Reading a Nanobody Interface on a Helix-Turn-Helix Protein, Swap by Swap

An aspartate in a loop sets the character of this site: two arginines of the starting binder reach for its negative charge. The target is a helix-turn-helix domain-containing protein from Alphaproteobacteria, and the sequence shown may be one domain of it. Such domains commonly bind DNA. The binder is a nanobody, a single antibody domain that makes most of its contacts through three loops, CDR1, CDR2 and CDR3.

Target: MDGAVARAVKLINDGALDAESVVSLAMRLGISSRHLARLFERYVGATPRQLAKTLRVQRAKRLLDAGGRTMTDIAFQAGFGSLRRFNAAFAEFYGRAPSSLRAKKNRG
Starting binder: EVQLVESGGGQVETGGSLRLSCQASGSISSIGRMAWFRQRPGKEREFVATIFSSDGFITYGSSVKGRFTISRDNAKSTVYLQMNSLKPEDTAVYYCYARKDGLASWGQGTQVTVSS

Predicted complex (target, then binder):
């Protein structure tokens, strides 16, 4: 069981849920999506999609803090499928748009 | 840091075929996934095909399934996209994509133009 969760987390980090469903991920692991959901509830404390989103937002924050990238580059390098989804997820987690954090830093 | 270089783009007639190549270089150990995306005129970047290193799992976007085939040459760190039965709506810039340690790297893109 812990092996399946570890494999799932690795695949999610590699972008499995960027373009495919949780059902597809579960099938690749040889378990039902309901079973995968129970394992994630017990061992991760978040759904597979919530974990994927959290990882993407955290990567985006690190890229933003490092500087030197456009918002589009940050979004796609962090694993988002669109700038719109990036902006929405980032604002949900940090309470403000990514550009507003960049604007404060760049003061211009 | 992974650098990605696409090649094989060009102009082709409807019904024709093209093969795209993408070579990865730099810190390429532990690349977990390679993929192709495309951006059609006036549209957002969209998923085309992916292949995972760990389990060899392959999936395609619905608009290209059955017509496009992704493949990988591990010895050369190269991924290919065989595009058959091309249609005008396949006209786009095609981007190579690699995922390493959670981060995505993108190529510069190669233009594919399918004429009527």
């Amino acid at each position: 069981m812990d092996g399946a969760v570890a494999r799932a987390v690795k695949l999610i980090n590699d972008g499995a849920l960027d373009a495919e469903s949780v059902v597809s991920l579960a099938m690749r692991l040889g378990i039902s999506s309901r079973h995968l959901a129970r394992l994630f509830e017990r061992y991760v404390g978040a759904t597979p999609r919530q974990l994927a989103k959290t990882l993407r937002v955290q990567r985006a924050k690190r890229l933003l803090d490092a500087g030197g990238r456009t918002m589009t580059d940050i979004a796609f390098q962090a694993g988002f499928g669109s700038l719109r989804r990036f902006n929405a997820a980032f604002a949900e987690f940090y309470g403000r748009a990514p550009s507003s954090l960049r604007a404060k830093k760049n003061r211009g | 840091e992974v650098q990605l270089v696409e090649s094989g783009g060009g102009q082709v007639e409807t019904g024709g075929s093209l093969r795209l190549s993408c070579q990865a270089s730099g810190s390429i150990s532990s690349i977990g996934r390679m993929a192709w995306f495309r951006q059609r005129p006036g549209k957002e970047r969209e998923f085309v095909a992916t292949i995972f290193s760990s389990d060899g799992f392959i999936t395609y976007g619905s608009s290209v399934k059955g017509r496009f085939t992704i493949s990988r040459d591990n010895a050369k760190s190269t991924v290919y996209l065989q595009m058959n039965s091309l249609k005008p709506e396949d006209t786009a810039v095609y981007y190579c994509y690699a995922r390493k340690d959670g981060l995505a790297s993108w190529g510069q893109g190669t233009q594919v133009t399918v004429s009527s």

Both chains are numbered sequentially from their first residue, not by an antibody scheme. Every structure here, and every gain, loss or neutral result, is a computational estimate and not a measurement.

The aspartate is target D18. In the starting model, binder R33 (CDR1) and R99 (CDR3) both form salt bridges with it. The R33 side chain also hydrogen-bonds to the backbone of target D14, and R99 does the same to the backbone of target N13. In CDR2, binder F52 lies over target L11, D14, A16 and R28, F57 covers target E20 and R28, and D55 pairs with target R28. At the other edge, binder L103 rests on target R59 and L63, G102 and A104 make backbone hydrogen bonds to target R59 and Q77, and framework residues R45 and W106 cover target F76. In each round, swaps are made on the parent, the best design so far.

Q: The first round combines S30G (CDR1), T59S (CDR2) and D101N (CDR3). In the parent, S30 and T59 have no steady target contact, and D101 only grazes target N13. What happens to the score?

A: The trio is far superior by the score and becomes the parent. S59 now hydrogen-bonds to target E20, G30 still touches nothing, and N101 still grazes N13. The new polar contact may help, but the three swaps arrive together, so none can be given the credit.

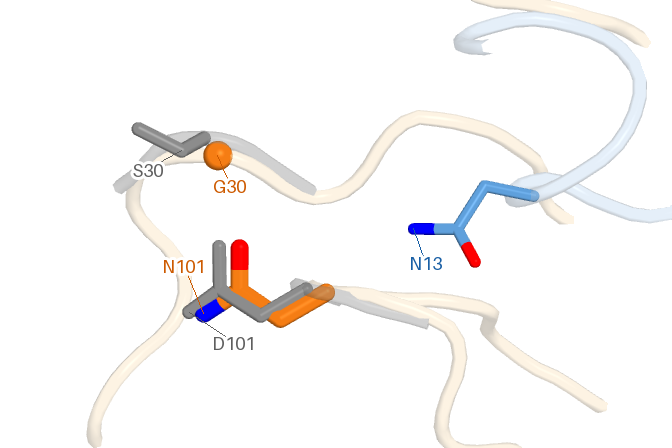
D101N and S30G near target N13, with the old side chains in gray, the new ones in orange and the target in blue. Each close-up shows one of several predicted models, with close polar atoms joined by dashes; the description keeps to bonds found in a majority of the models.

Q: Next comes L103I in CDR3. L103 rests on target L63, a greasy contact. Does a branched side chain of the same size change anything?

A: The calculation calls it even, and the parent stays. I103 touches both R59 and L63 of the target, while the hydrogen bond from S59 to E20 disappears. Leucine and isoleucine are similar in size and greasiness, which probably explains the tie.

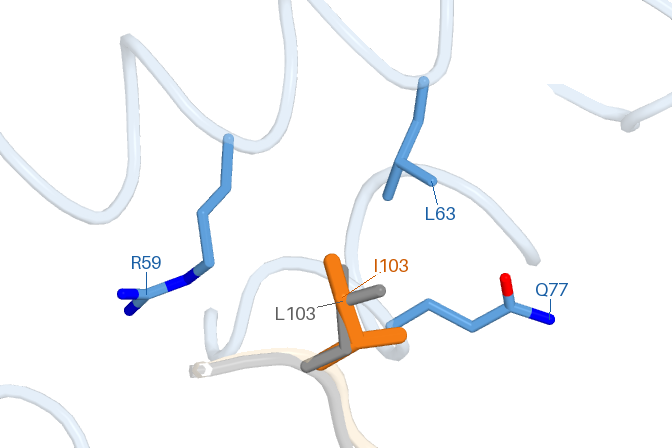
L103I beside target R59, L63 and Q77.

Q: G32A adds one methyl group in CDR1, where G32 grazes target D14. Is there room for it?

A: Computed binding goes down by a large margin, so G32 stays. A32 presses against D14, and the S59 hydrogen bond to E20 is lost. The likely reason is crowding, since even this small group adds bulk where glycine had none.

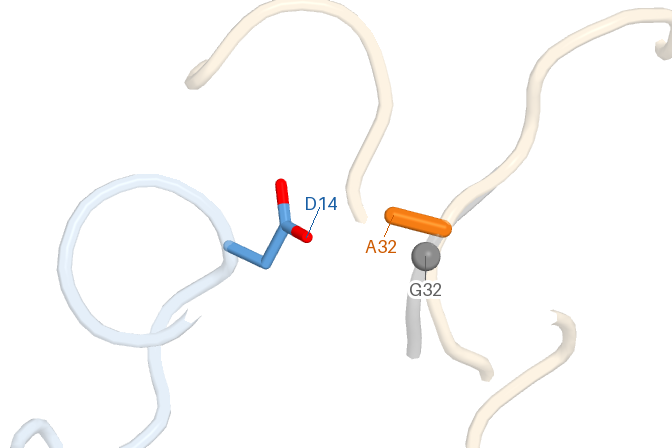
G32A against target D14.

Q: This round joins F57Y and S59T in CDR2 with R99K in CDR3. F57 covers target E20 and R28, and S59 hydrogen-bonds to E20. R99 bonds to the backbone of N13, lies on D14 and pairs with D18, although it also sits near the like charge of target R59. Can close relatives replace all three?

A: The trio is strongly disfavored by the calculation, and the parent is kept. The model settles on no reliable placement for the binder, so there are no new contacts to interpret. Nor can the loss be assigned to any one swap.

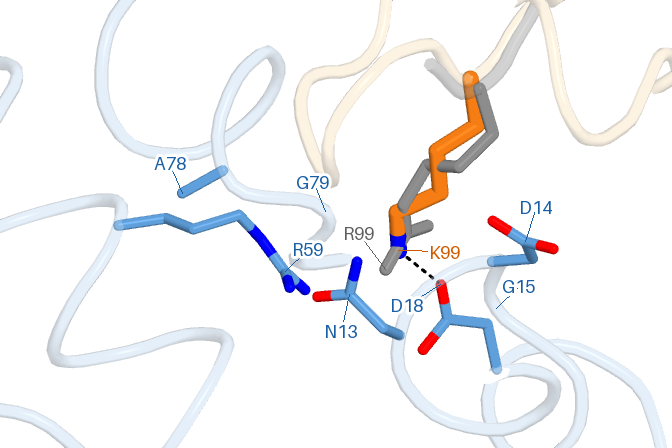
R99K with target N13, D14, G15, D18, R59, A78 and G79.

Q: Y97N replaces a large aromatic residue in CDR3 with a small polar one. Y97 only skims target D18. Does its removal matter?

A: N97 outperforms the parent in silico and is carried forward. It has no steady contact with the target, so the contacts do not explain the gain.

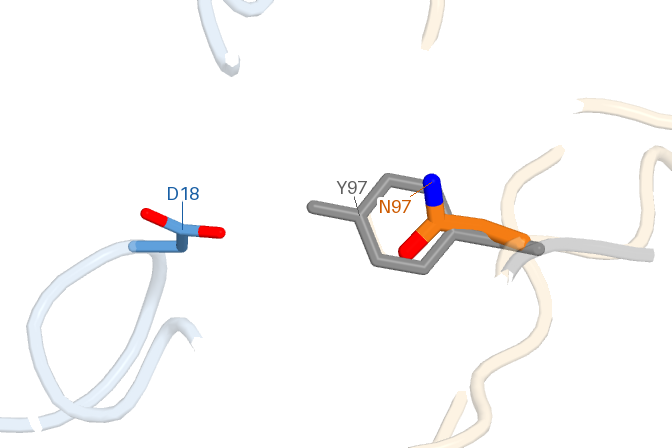
Y97N near target D18.

Q: R99M tests the CDR3 arginine alone. R99 bonds to the backbone of N13, lies on D14 and pairs with D18, with target R59 close by. Can a long, uncharged side chain do its work?

A: M99 underperforms in silico by a wide margin, and R99 stays. It still lies on D14, but the bond to N13 and the salt bridge to D18 are gone. R33 gains a hydrogen bond to the backbone of target G15 and L103 touches R59, while S59 no longer rests on E20. The missing positive charge probably costs more than these contacts return.

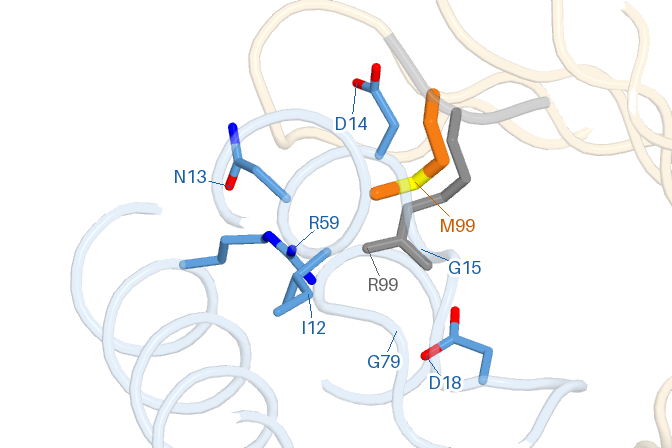
R99M with target I12, N13, D14, G15, D18, R59 and G79.

Q: R99V puts a shorter greasy residue at the same CDR3 position, in place of the same bonds to N13 and D18 and the same contact with D14. Does it fare differently from methionine?

A: V99 is far inferior by the score, so the parent is unchanged. V99 keeps only the contact with D14; L103 again reaches R59, and S59 again leaves E20. As with methionine, a side chain without charge cannot pair with D18, which is the likely reason.

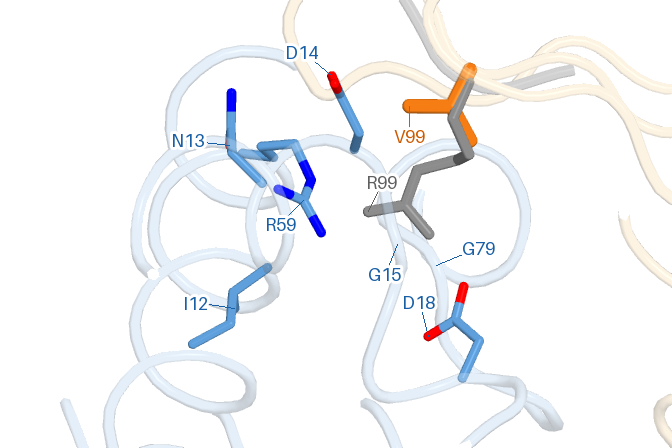
R99V with target I12, N13, D14, G15, D18, R59 and G79.

Q: F57D exchanges a CDR2 aromatic ring for an acid. F57 covers target E20 and R28, so the newcomer would meet one negative and one positive residue. Which wins out?

A: Computed binding goes down sharply, and F57 is retained. D57 does form a salt bridge with R28, but D55 loses its own, and S59 comes away from E20. R33 gains a bond to the G15 backbone. The new charge pair seems only to replace an old one, at the price of the ring.

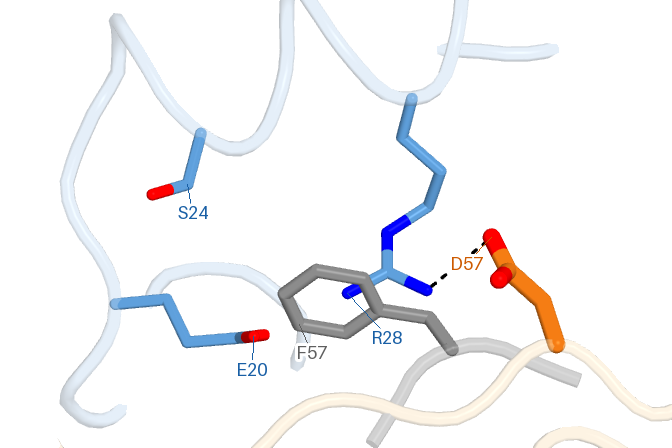
F57D with target E20, S24 and R28.

Q: A104P changes a CDR3 residue whose backbone hydrogen-bonds with the backbone of target Q77, while its side chain rests on Q77. Does proline suit that spot?

A: Proline is heavily disfavored by the calculation, and A104 remains. P104 touches R59 and Q77, and W106 also reaches Q77, but the backbone bond is lost and L103 leaves L63. Proline's rigid ring limits how the backbone can pair, a probable cause of the drop.

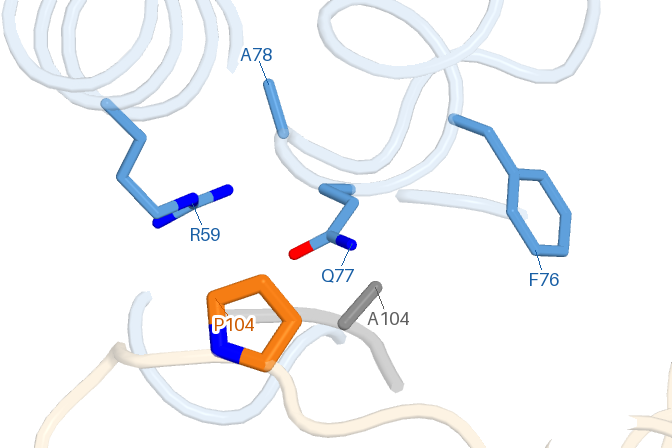
A104P with target R59, F76, Q77 and A78.

Q: L103I returns, this time in a parent that carries N97. L103 still rests on target L63. Does the changed background alter the answer?

A: The score again barely moves, and L103 is kept. I103 touches R59 as well as L63, as before. The likeness of the two side chains remains the simplest explanation.

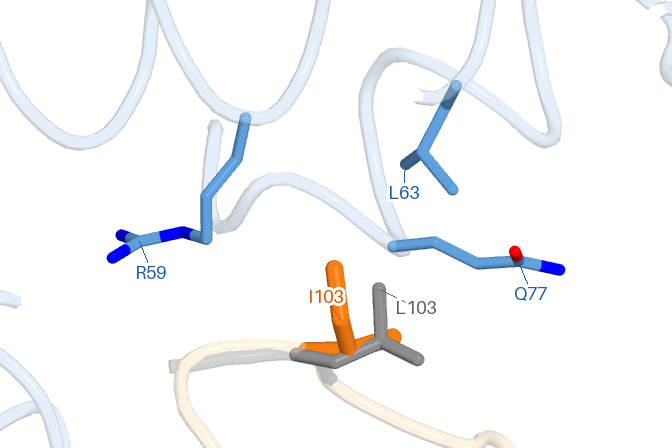
L103I with target R59, L63 and Q77.

Q: S29R places a long positive side chain in CDR1, where S29 has no steady target contact. Does the added charge find a partner?

A: It does not, and the result is level with the parent, which stands. R29 makes no steady contact either, in keeping with the neutral score.

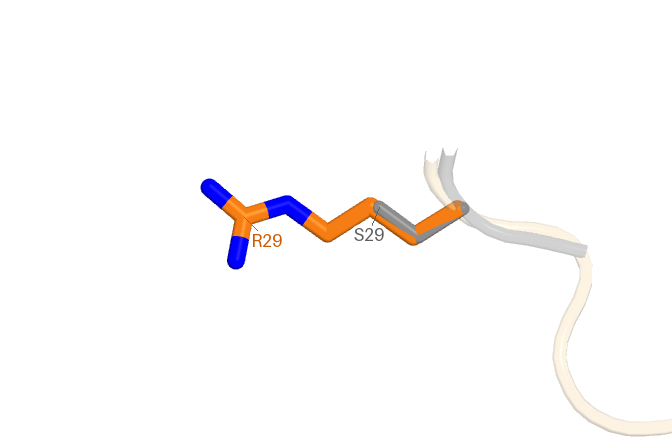
S29R, with no target residue close enough to be drawn.

Q: S54G strips the side chain from a CDR2 residue that just brushes target L11. Is that brush worth anything?

A: Apparently little: the two designs score about the same, and S54 stays. G54 has no steady contact, so the faint touch on L11 probably contributes almost nothing.

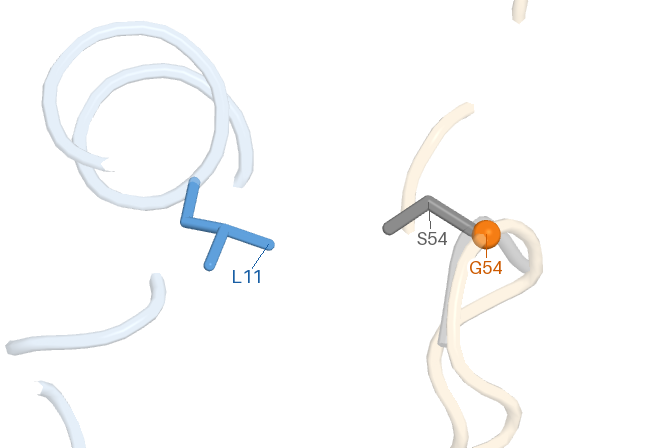
S54G near target L11.

Q: N97T revisits the CDR3 position where asparagine replaced tyrosine. N97 has no steady target contact. Can threonine still make a difference?

A: T97 is superior by the score and joins the parent. It touches the target no more than N97 did, so the interface again offers no explanation.

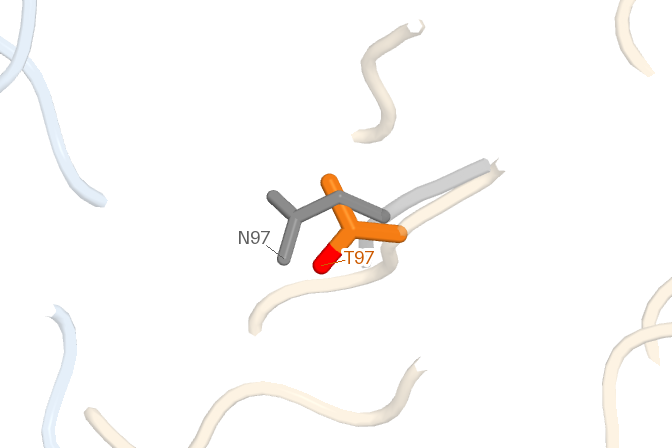
N97T, with no target residue close enough to be drawn.

Q: S54T adds a methyl group at the CDR2 position that brushes target L11. Does the slightly larger side chain help?

A: The calculation finds no real difference, and S54 stays. T54 makes only light touches on K10, L11 and D14, probably too slight to count.

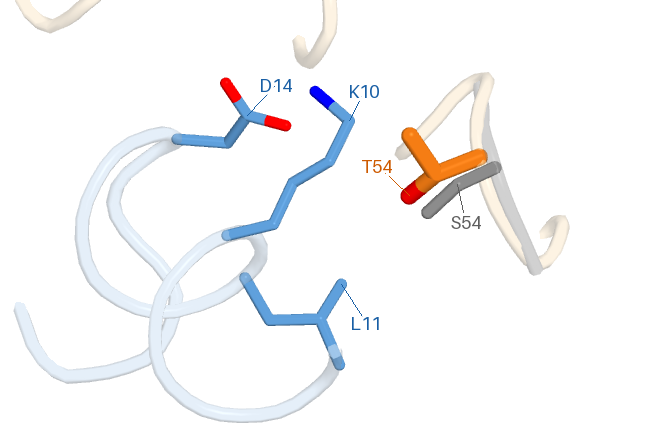
S54T with target K10, L11 and D14.

Q: G32R in CDR1 is combined with F52M and F57Y in CDR2. G32 grazes target D14, F52 covers D14, G15, A16 and R28, and F57 covers E20 and R28. What does the set do together?

A: It is far inferior by the score, and the parent holds. R32 forms a salt bridge with D14 but sits near the like charge of K10. M52 and Y57 each keep only R28, while framework E44 gains a hydrogen bond to S82 and a salt bridge with R85. The lost coverage by the CDR2 pair may outweigh the new charge pairs, though the round cannot separate the three swaps.

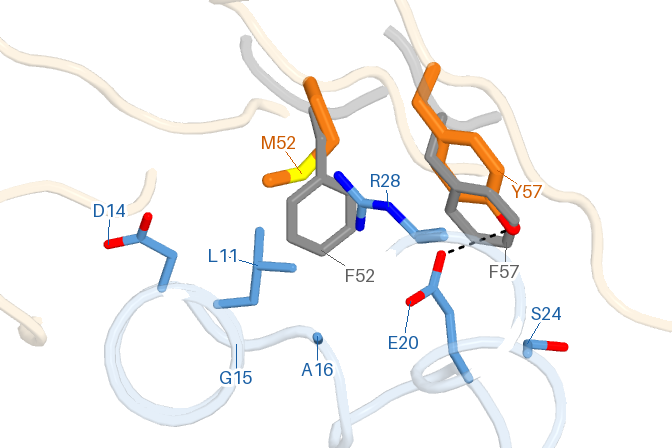
F52M and F57Y with target L11, D14, G15, A16, E20, S24 and R28.

Q: S54L puts a larger greasy side chain in CDR2, where S54 brushes target L11. Does a fuller contact raise the score?

A: No change worth the name appears, and S54 is kept. L54 now rests firmly on L11, and S59 regains its hydrogen bond to E20. Why these additions bring no gain is not clear from the contacts.

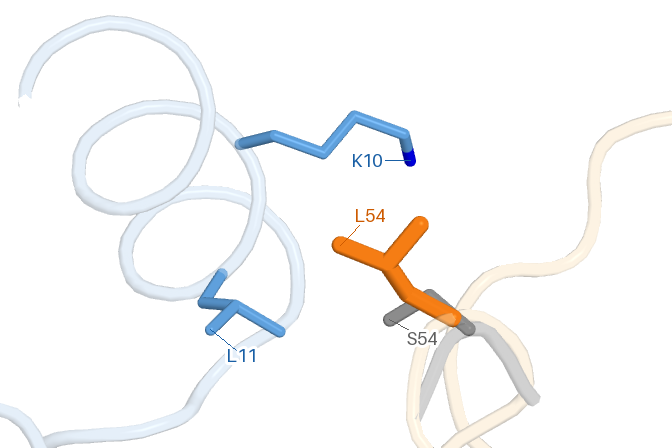
S54L with target K10 and L11.

Q: T50H, S54V and F57E are all in CDR2. T50 skims target E20, S54 brushes L11, and F57 covers E20 and R28. How does the trio fare?

A: Computed binding goes down plainly, and the parent remains. H50 hydrogen-bonds to E20 and lies against it, V54 only brushes L11, and E57 keeps R28 alone. F52 loses G15, and S59 loses E20. An acid at 57 would sit close to the negative E20, a plausible handicap, but the swaps are not tested apart.

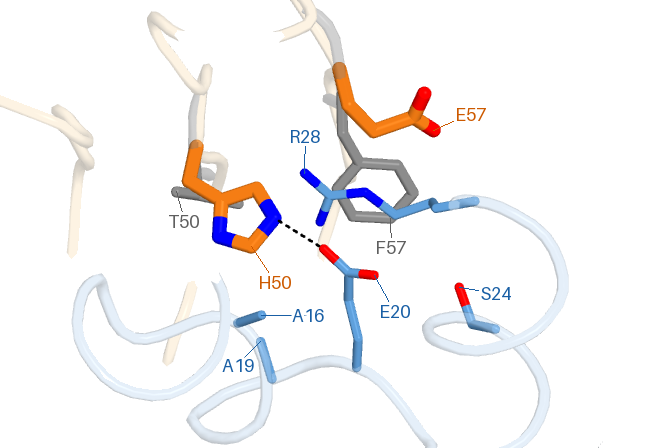
F57E and T50H with target A16, A19, E20, S24 and R28.

Q: G32S in CDR1 joins F57Y and S59T in CDR2. G32 grazes target D14, F57 covers E20 and R28, and S59 rests on E20. Do these small polar changes suit the site?

A: The set is disfavored by the calculation, and none of it is carried forward. S32 hydrogen-bonds to D14, Y57 keeps only R28, and T59 just skims E20. E44 gains S82 and R85, and D55 gains a salt bridge with target R7, but R33 loses its bond to the D14 backbone and F52 loses G15. Extra bulk at 32 may disturb R33, though the blame cannot be divided.

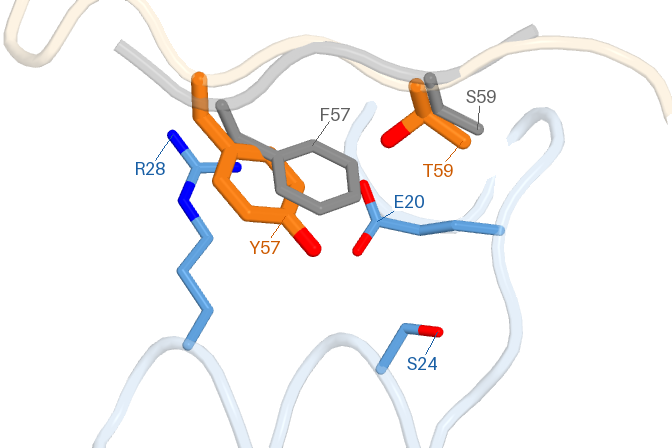
F57Y and S59T with target E20, S24 and R28.

Q: G102N adds a side chain to a CDR3 glycine whose backbone hydrogen-bonds to target R59. If that bond survives, is the swap tolerated?

A: The bond survives, yet N102 underperforms in silico by a large margin, and G102 stays. N102 also lies against N13 and R59. Added bulk in a tight spot is the likely problem.

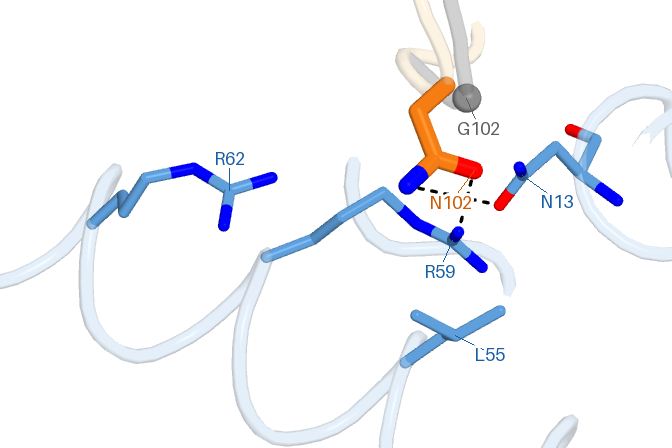
G102N with target N13, L55, R59 and R62.

The overall best design is therefore the starting binder with S30G, T59S, D101N and Y97T, the last reached by way of asparagine. It is predicted to be far better than the start.

Final binder: EVQLVESGGGQVETGGSLRLSCQASGSISGIGRMAWFRQRPGKEREFVATIFSSDGFISYGSSVKGRFTISRDNAKSTVYLQMNSLKPEDTAVYYCTARKNGLASWGQGTQVTVSS

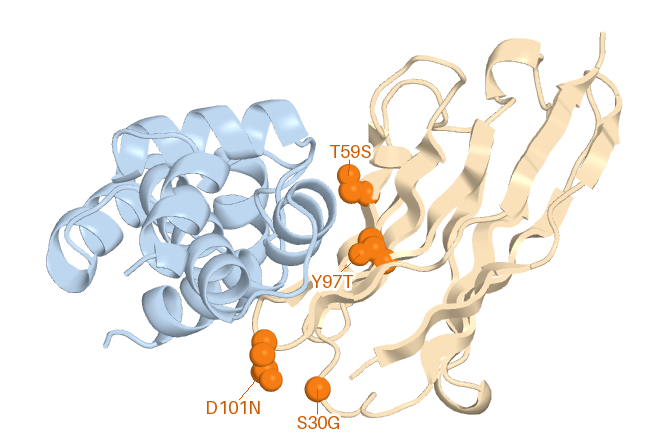
The whole final complex, with the target in pale blue, the binder in pale orange and the side chains that differ from the start as orange spheres.

What does this target want from a binder? The predictions favor a positive side chain at binder 99, where arginine joins target D18 to the N13 backbone; both uncharged replacements fail badly, while lysine is tried only in company. R33 serves the same acidic region but is never swapped. At 57 they favor an aromatic ring over target E20 and R28. Aspartate fails there alone, and glutamate and tyrosine appear only in losing combinations. F52 offers similar coverage, though its one replacement is also tested in a group.

Glycine is favored at 32 and 102, where added side chains crowd the site, and proline is best avoided at 104, where the backbone pairs with Q77. Position 103 wants a greasy residue, and leucine or isoleucine serves equally well. Position 54 accepts glycine, threonine or leucine with no real change. At 59, serine can reach E20, but its share of the first gain is unknown. Position 97 favors threonine over asparagine and asparagine over tyrosine, for reasons the contacts do not show. New contacts alone are a poor guide here: several losing swaps gain them while giving up a charge, a ring or the room that glycine leaves.